The starting design was a nanobody (VHH) of 113 residues, modelled against a TonB family protein from Nitrospirota.

Target sequence: MEDDDVDMLPEVHVHGLRLHAGQQRRPIPLRMPLPTIPPSLRGEPLDAWMRVRFLVKATGEATMVVLEPTDHRELTLAAVDVLERWTFLPQMDGDTPVDGELTVKIHFRTP

Starting nanobody: DVQLQASGGGSVQAGGSLRLSCVASQNTSIFDEMGWYRQVPGSQRERVALIPGDLGLYAGSVEGRFTISRDNAKNSIYLQMNNLKPEDSAVYYCRAISTSVYWGQGTQVTVSS

Modelled complex:
């Protein structure tokens, strides 16, 4: 059941979600909708990336920060609109939730 | 402790211009991102403009009319608002983010027909 339409979907990869061994567990995304590539950028090869940080409070409340935007302003804005909706489990110190942060790189690549 | 002071609001007629200023109590180079948000009573704050580094990102409703800029020597960011419309009336807040999120007190912008 392989369909050519599925192979043509934009490819978005998130890097930096690996948990580190140690005394504290970093925030874990619960819902992480992925940005879609704007129509104005479709039909051309795309190879762009951005870096974002999520500040996650002990309550789970998160604020998204753009550290390095893409070189396509429209793509960055579309991504920001979606990334602001991510939700997280907070960082833990043992069984106690604490404030923490998570930095990810998002890679946008089309064939 | 970081404090942000927003100023420059006021009343103007539609088509007019205003320039908002946000002065930080500490060196603005410590912030990863600064920006402007606005809020009308009964609604959520909405993003108006962000300036990660020196590159402005704008809400669609203000694209082409508003310009965000940063002057680290004055520990400030600015929002130049041109061709103002009645729907731009709101309390405008500056925000800065480093390891924490900081909000300024609002400055009122009122645009009359």
């Amino acid at each position: 059941m392989e369909d050519d339409d599925v192979d043509m979907l934009p490819e978005v990869h998130v890097h930096g979600l690996r948990l580190h061994a140690g005394q504290q567990r970093r925030p874990i995304p619960l819902r992480m909708p992925l940005p879609t590539i704007p129509p104005s950028l479709r039909g051309e090869p795309l190879d762009a990336w951005m870096r974002v940080r999520f500040l996650v409070k002990a309550t789970g409340e998160a604020t998204m920060v753009v550290l390095e935007p893409t070189d396509h302003r429209e793509l960055t804005l579309a991504a920001v609109d979606v990334l602001e909706r991510w939700t997280f489990l907070p960082q833990m110190d043992g069984d106690t939730p604490v404030d923490g942060e998570l930095t990810v790189k998002i890679h946008f690549r089309t064939p | 402790d970081v404090q942000l002071q927003a100023s420059g609001g006021g009343s103007v007629q539609a088509g007019g211009s205003l320039r908002l200023s946000c002065v930080a109590s500490q060196n603005t180079s410590i912030f990863d991102e600064m920006g402007w948000y606005r809020q009308v009573p009964g609604s959520q704050r909405e993003r108006v403009a962000l300036i990660p580094g020196d590159l402005g990102l704008y809400a669609g409703s203000v694209e082409g009319r508003f310009t965000i800029s940063r002057d680290n020597a004055k520990n400030s960011i600015y929002l130049q608002m041109n061709n103002l419309k009645p729907e731009d009336s709101a309390v405008y807040y500056c925000r800065a983010i480093s390891t924490s999120v900081y909000w300024g007190q609002g400055t009122q912008v009122t645009v009359s027909s």

Nothing was measured in a lab: the structures were predicted, and each effect was judged from the modelled interface. Numbering runs sequentially along each chain, without antibody conventions.

The nanobody lay across the target's strands and a helix. In CDR1, Asp32 formed a salt bridge with target Arg53 and packed on Leu67, while Glu33 hydrogen-bonded to the backbone of target Val66. In CDR2, Pro52 rested on target Val66, and Leu57 on the helix at Arg73 and Thr76. CDR3's Ile97 and Val101 covered target Val65 and Thr63. The framework added salt bridges, from Arg47 to target Asp81 and Glu84 and from Glu63 to target Arg73. Each trial mutated the best nanobody so far, called the parent.

Trial 1 changed Glu33 to Thr, and predicted binding was greatly reduced. The model could no longer place the nanobody reliably. Threonine may be too short to reach the backbone of target Val66 as glutamate had.

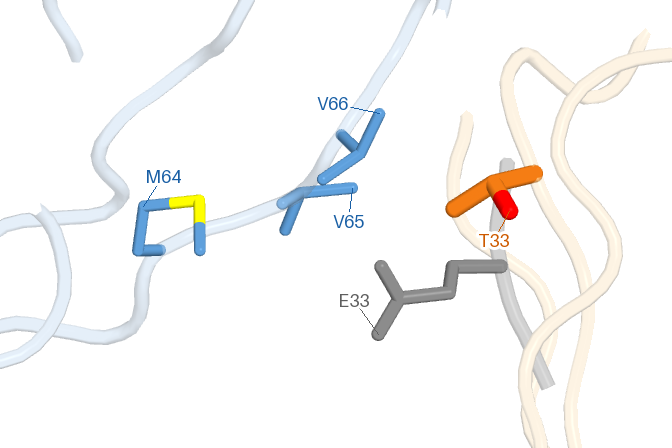
Glu33 to Thr beside target Met64, Val65 and Val66, with the old side chain gray, the new one orange and target residues blue. Each close-up shows one of several predicted models, with close polar atoms joined by dashes; some don't hold up in repeat predictions, and the text doesn't count them.

Trial 2 combined Asp32 to Ser, Gly56 to Thr and Ser100 to Asn, for a large predicted loss. No dependable pose emerged. Gly56 and Ser100 had only grazed the target, so losing Asp32's salt bridge with target Arg53 is a plausible cause, though not an isolated one.

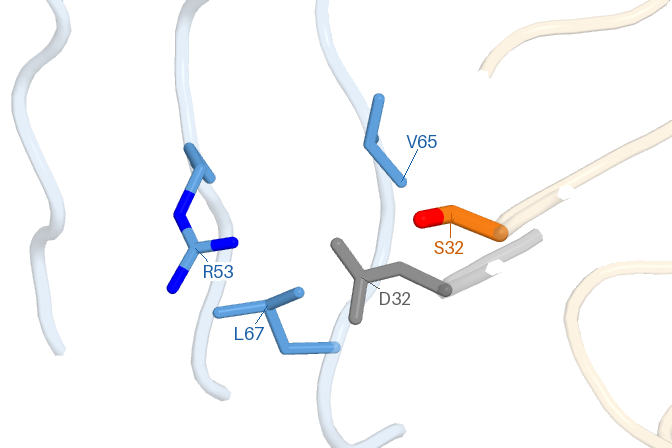
Asp32 to Ser, with target Arg53, Val65 and Leu67.

In trial 3, Asp32 to Thr with Ser98 to Thr lowered computed binding. The pose was again uncertain. Threonine offers no charge to pair with target Arg53, and it also added a branch at position 98, which lay near target Arg53 and Leu55.

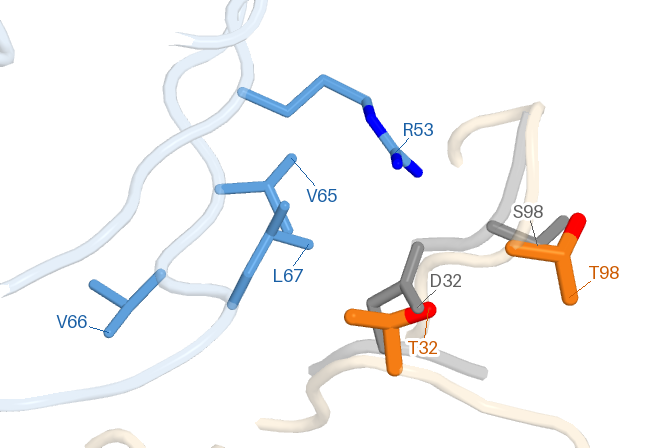
Asp32 to Thr and Ser98 to Thr, with target Arg53, Val65, Val66 and Leu67.

Trial 4 paired Asp32 to Ser with Val101 to Asn and was predicted to destabilize the complex severely. Besides removing the acid, it put a polar amide where valine had packed on target Thr63. With no trustworthy pose, the two effects could not be separated.

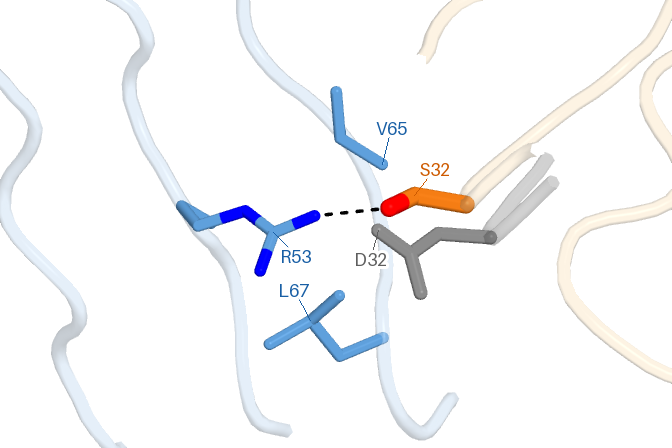
Asp32 to Ser near target Arg53, Val65 and Leu67.

Trial 5 changed Glu33 to Gln, and predicted binding improved. Glutamine kept the hydrogen bond to the backbone of target Val66 and also packed on Val65. It has glutamate's reach without the charge, and its amide can donate as well as accept hydrogen bonds, which probably suits an exposed strand backbone. This variant became the parent.

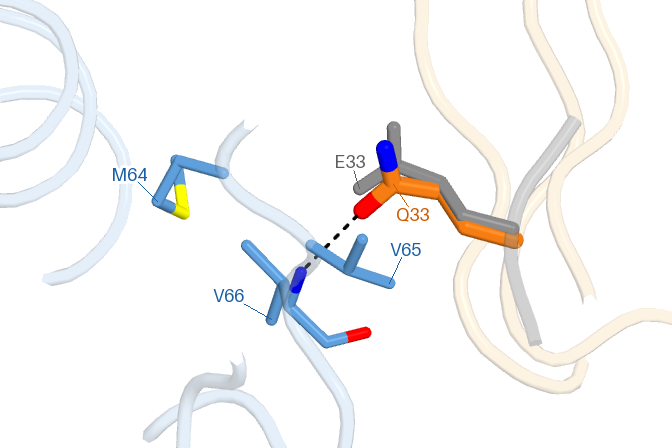
Glu33 to Gln beside target Met64, Val65 and Val66.

Trial 6 introduced Pro52 to Val and Thr99 to Arg, giving a predicted gain. Valine packed on target Val66 and Pro69, as proline did in the parent, and arginine, like threonine, only brushed target Leu55. The new contacts came from the nanobody's own Leu55, which settled against target Pro69 and Arg73. Replacing the rigid proline may have let CDR2 adjust, but neither mutation was tried alone. Both were carried forward.

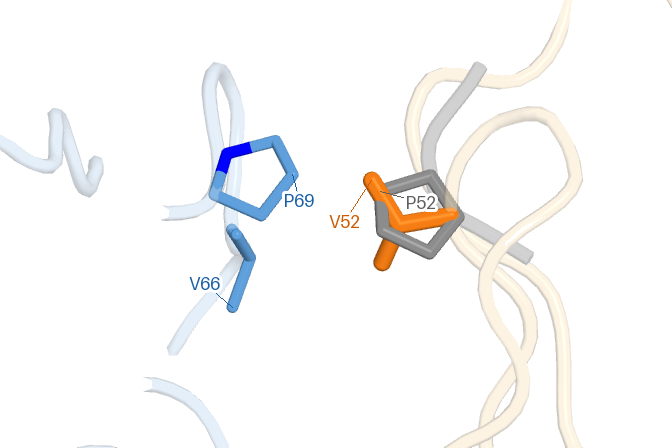
Pro52 to Val, with target Val66 and Pro69.

With Gly56 to Glu and Ser98 to Trp in trial 7, computed binding fell sharply. Both original residues were small and barely met the target, and the variant had no reliable pose. Larger side chains may have disturbed the loops themselves.

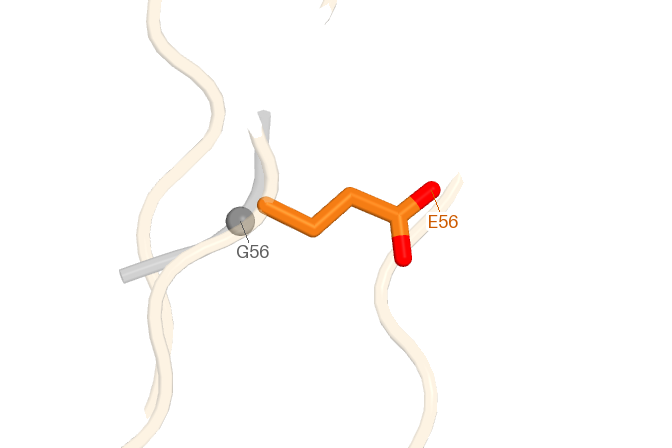
Gly56 to Glu, with no target residue close enough to draw.

Trial 8 made Leu57 to Glu, Tyr58 to Leu and Arg99 to Met, a set expected to hurt badly. Leu57 had packed on target Thr76 and Leu77, a patch that probably disfavors a charge. The other two positions had made only glancing contact, but the uncertain pose left the cause open.

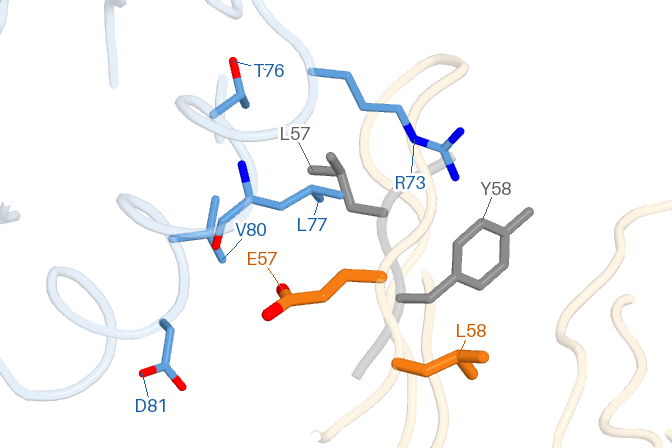
Leu57 to Glu and Tyr58 to Leu, with target Arg73, Thr76, Leu77, Val80 and Asp81.

Trial 9 tried Leu57 to His, Tyr58 to Ile and Arg99 to Trp, and the predicted loss was again large. The model found no convincing placement. Histidine's polar ring may be a poor substitute for leucine against the helix.

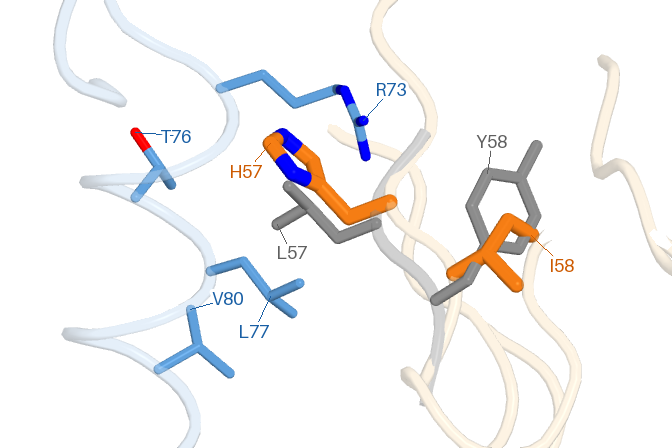
Leu57 to His and Tyr58 to Ile, overlaid on the parent's pose, with target Arg73, Thr76, Leu77 and Val80.

In trial 10, Leu50 to Ala and Ser98 to Tyr strongly reduced predicted binding. Leu50 had only skimmed target Val80, Ser98 made little contact, and the new pose was unreliable, so the contacts do not explain the loss.

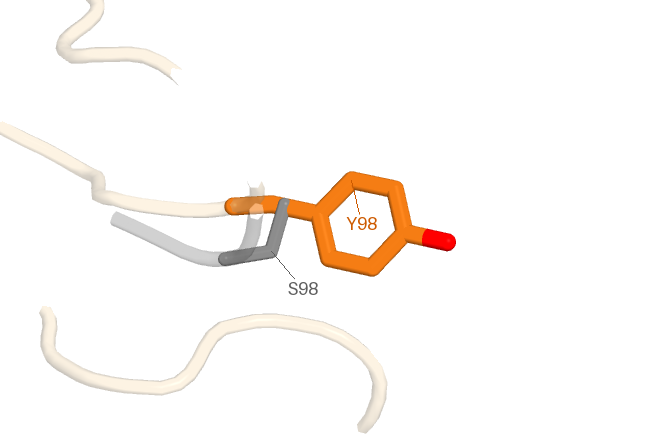
Ser98 to Tyr, with no target residue near enough to show.

Trial 11 brought together Asp32 to Glu, Val52 to Leu and Gly56 to Pro, and computed binding went down. Glu32 kept the salt bridge with target Arg53 but lost the packing on Leu67. Leu52 held target Val66 but not Pro69, while Pro56 still only grazed target Arg73. The longer side chains at 32 and 52 seemed to fit less snugly despite their similar chemistry.

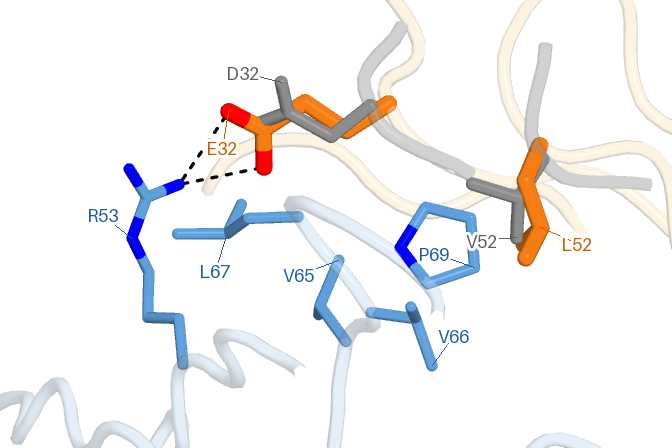
Asp32 to Glu and Val52 to Leu, with target Arg53, Val65, Val66, Leu67 and Pro69.

Trial 12 made Gln33 to Glu, Gly53 to Arg and Gly56 to Pro, which together were predicted to destabilize the complex. Glu33 retained glutamine's contacts, the nanobody's new Arg53 hydrogen-bonded to the backbone of target Leu67, and Pro56 packed on target Arg73. Added contacts thus did not ensure a gain. The restored charge or a stiffened CDR2 may have outweighed them.

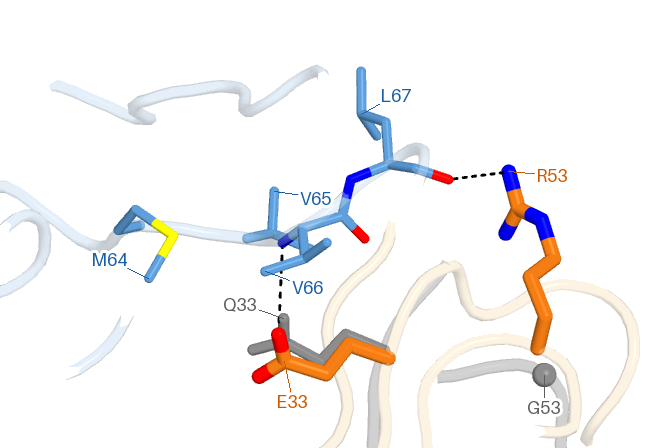
Gln33 to Glu and Gly53 to Arg, with target Met64, Val65, Val66 and Leu67.

For Leu57 to Phe, Ser98 to Trp and Val101 to Leu in trial 13, predicted binding dropped steeply. Phe57 packed on target Pro69, Arg73 and Thr76 but left Leu77. The nanobody's Val52 lost target Pro69, and its Leu55 lost both Pro69 and Arg73, suggesting that the ring displaced its neighbors. Trp98 found no lasting contact, and Leu101 stayed on target Thr63.

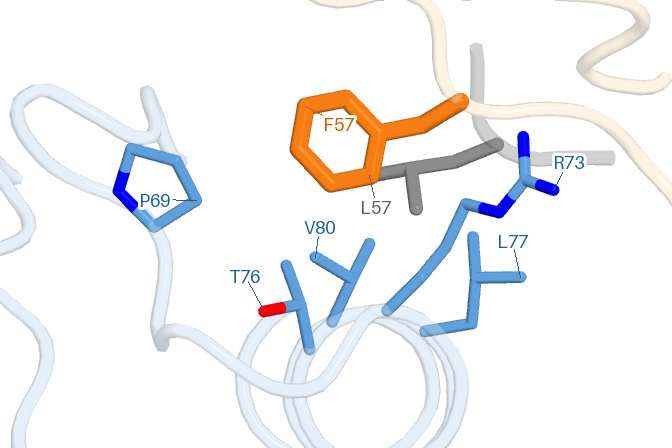
Leu57 to Phe, with target Pro69, Arg73, Thr76, Leu77 and Val80.

Trial 14 changed Gly53 to Lys, Arg95 to Gln and Ser100 to Gln, and was predicted to stabilize the complex. Where glycine had made no steady contact, Lys53 formed a salt bridge with target Glu68. Gln95 only brushed target Thr63, and Gln100 target Leu55. The new charge pair is the likeliest contributor, although it was not tested alone. All three mutations passed into the new parent.

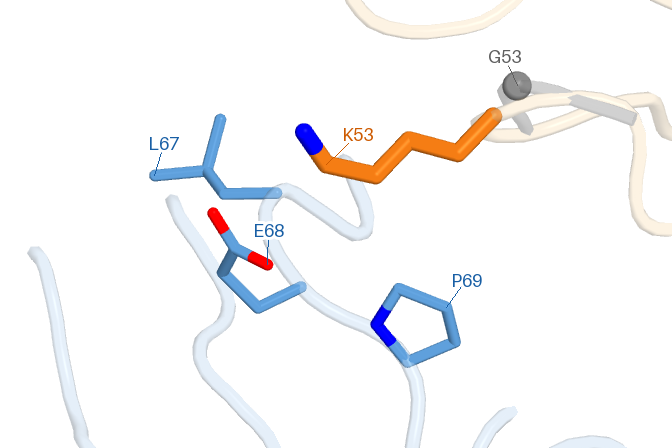
Gly53 to Lys, with target Leu67, Glu68 and Pro69.

Trial 15 changed Tyr58 to Asp, leaving predicted binding essentially unchanged. Asp58 gained a salt bridge with target Arg73, and the backbone of Gly56 hydrogen-bonded to the same arginine, but the nanobody's Glu63 lost its bridge there. One acid apparently just replaced another, and the parent was kept.

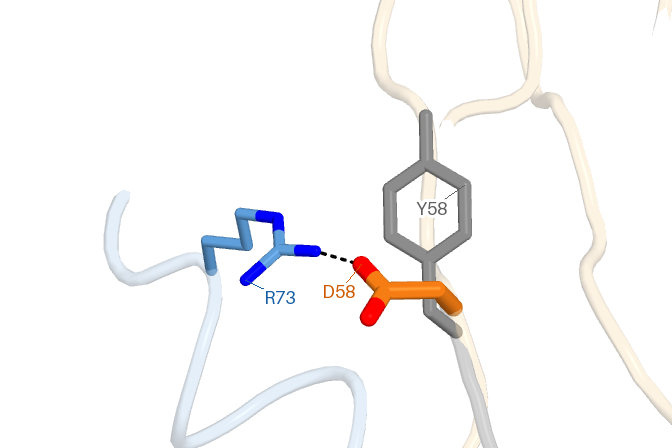
Tyr58 to Asp beside target Arg73.

Gly56 to Thr and Ser98 to Ala, in trial 16, produced a large predicted loss. Thr56 made a backbone hydrogen bond to target Arg73, but Leu57 came off target Thr76, and Ala98 no longer brushed target Arg53. Glycine may permit a CDR2 shape that seats Leu57, and serine may matter for more than its small size.

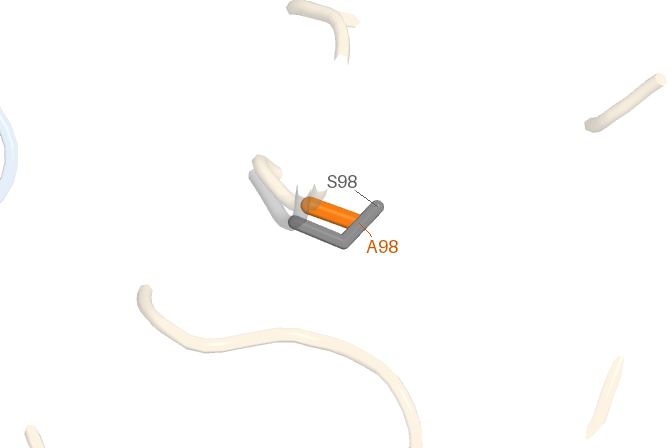
Ser98 to Ala, with no target residue within drawing range.

Trial 17 combined the nanobody mutations Leu55 to Phe, Ser98 to Gly and Arg99 to Glu, and computed binding went far down. In this parent, Arg99 formed a salt bridge with target Glu101, despite lying near the like charge of target Arg53. Reversing its charge removed that bridge. Phe55 kept leucine's contacts and Gly98 gained a backbone hydrogen bond to target Arg53, but Val52 lost target Pro69 and Glu63 lost target Arg73.

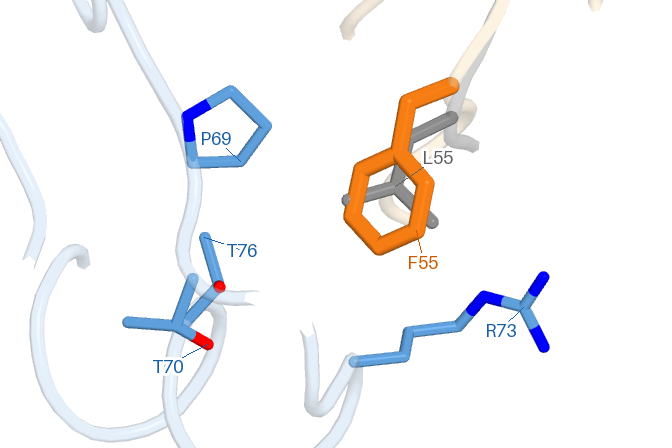
Nanobody Leu55 to Phe, with target Pro69, Thr70, Arg73 and Thr76.

Trial 18 made Leu55 to Phe, Ile97 to Val and Arg99 to Gln in the nanobody, and was expected to hurt. Val97 still packed on target Val65, but neutral Gln99 lacked the bridge to target Glu101. Phe55 had no steady contact, and Val52 again lost target Pro69, hinting that the ring unsettled CDR2.

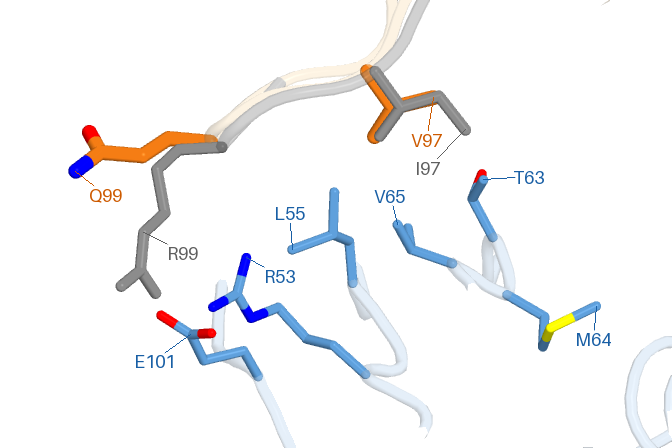
Ile97 to Val and Arg99 to Gln, with target Arg53, Leu55, Thr63, Met64, Val65 and Glu101.

The best design overall came from trial 14, carrying Glu33 to Gln, Pro52 to Val, Gly53 to Lys, Arg95 to Gln, Thr99 to Arg and Ser100 to Gln. Its interface was modelled with confidence, and its predicted binding was greatly improved over the start.

Final nanobody: DVQLQASGGGSVQAGGSLRLSCVASQNTSIFDQMGWYRQVPGSQRERVALIVKDLGLYAGSVEGRFTISRDNAKNSIYLQMNNLKPEDSAVYYCQAISRQVYWGQGTQVTVSS

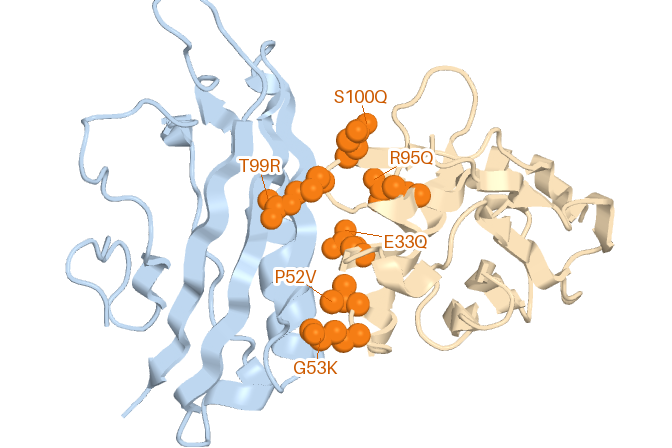
The whole final complex, with the target pale blue, the nanobody pale orange and side chains that differ from the start as orange spheres.

Along this target's strands, the predictions favor a short acid at nanobody position 32 for target Arg53, and a neutral amide at 33, where glutamine bonded to the backbones of target Met64 and Val66. That was the only gain traced to a single mutation. They also favor aliphatic packing: Val52 on target Val66 and Pro69, Leu55 on target Pro69 and Arg73, Leu57 on target Thr76 and Leu77, and Ile97 and Val101 on target Val65 and Thr63. Around these sat complementary charges, with Lys53 meeting target Glu68, Arg99 target Glu101, Arg47 target Asp81 and Glu84, and Glu63 target Arg73.

The predictions argue against removing the acid at 32, shortening 33, placing aromatic rings at 55 or 57, or making 57 polar. Every variant that replaced Gly56 or Ser98 also lost ground, although both residues barely met the target. Most of these warnings rest on combined mutations, so they are less certain for any one position.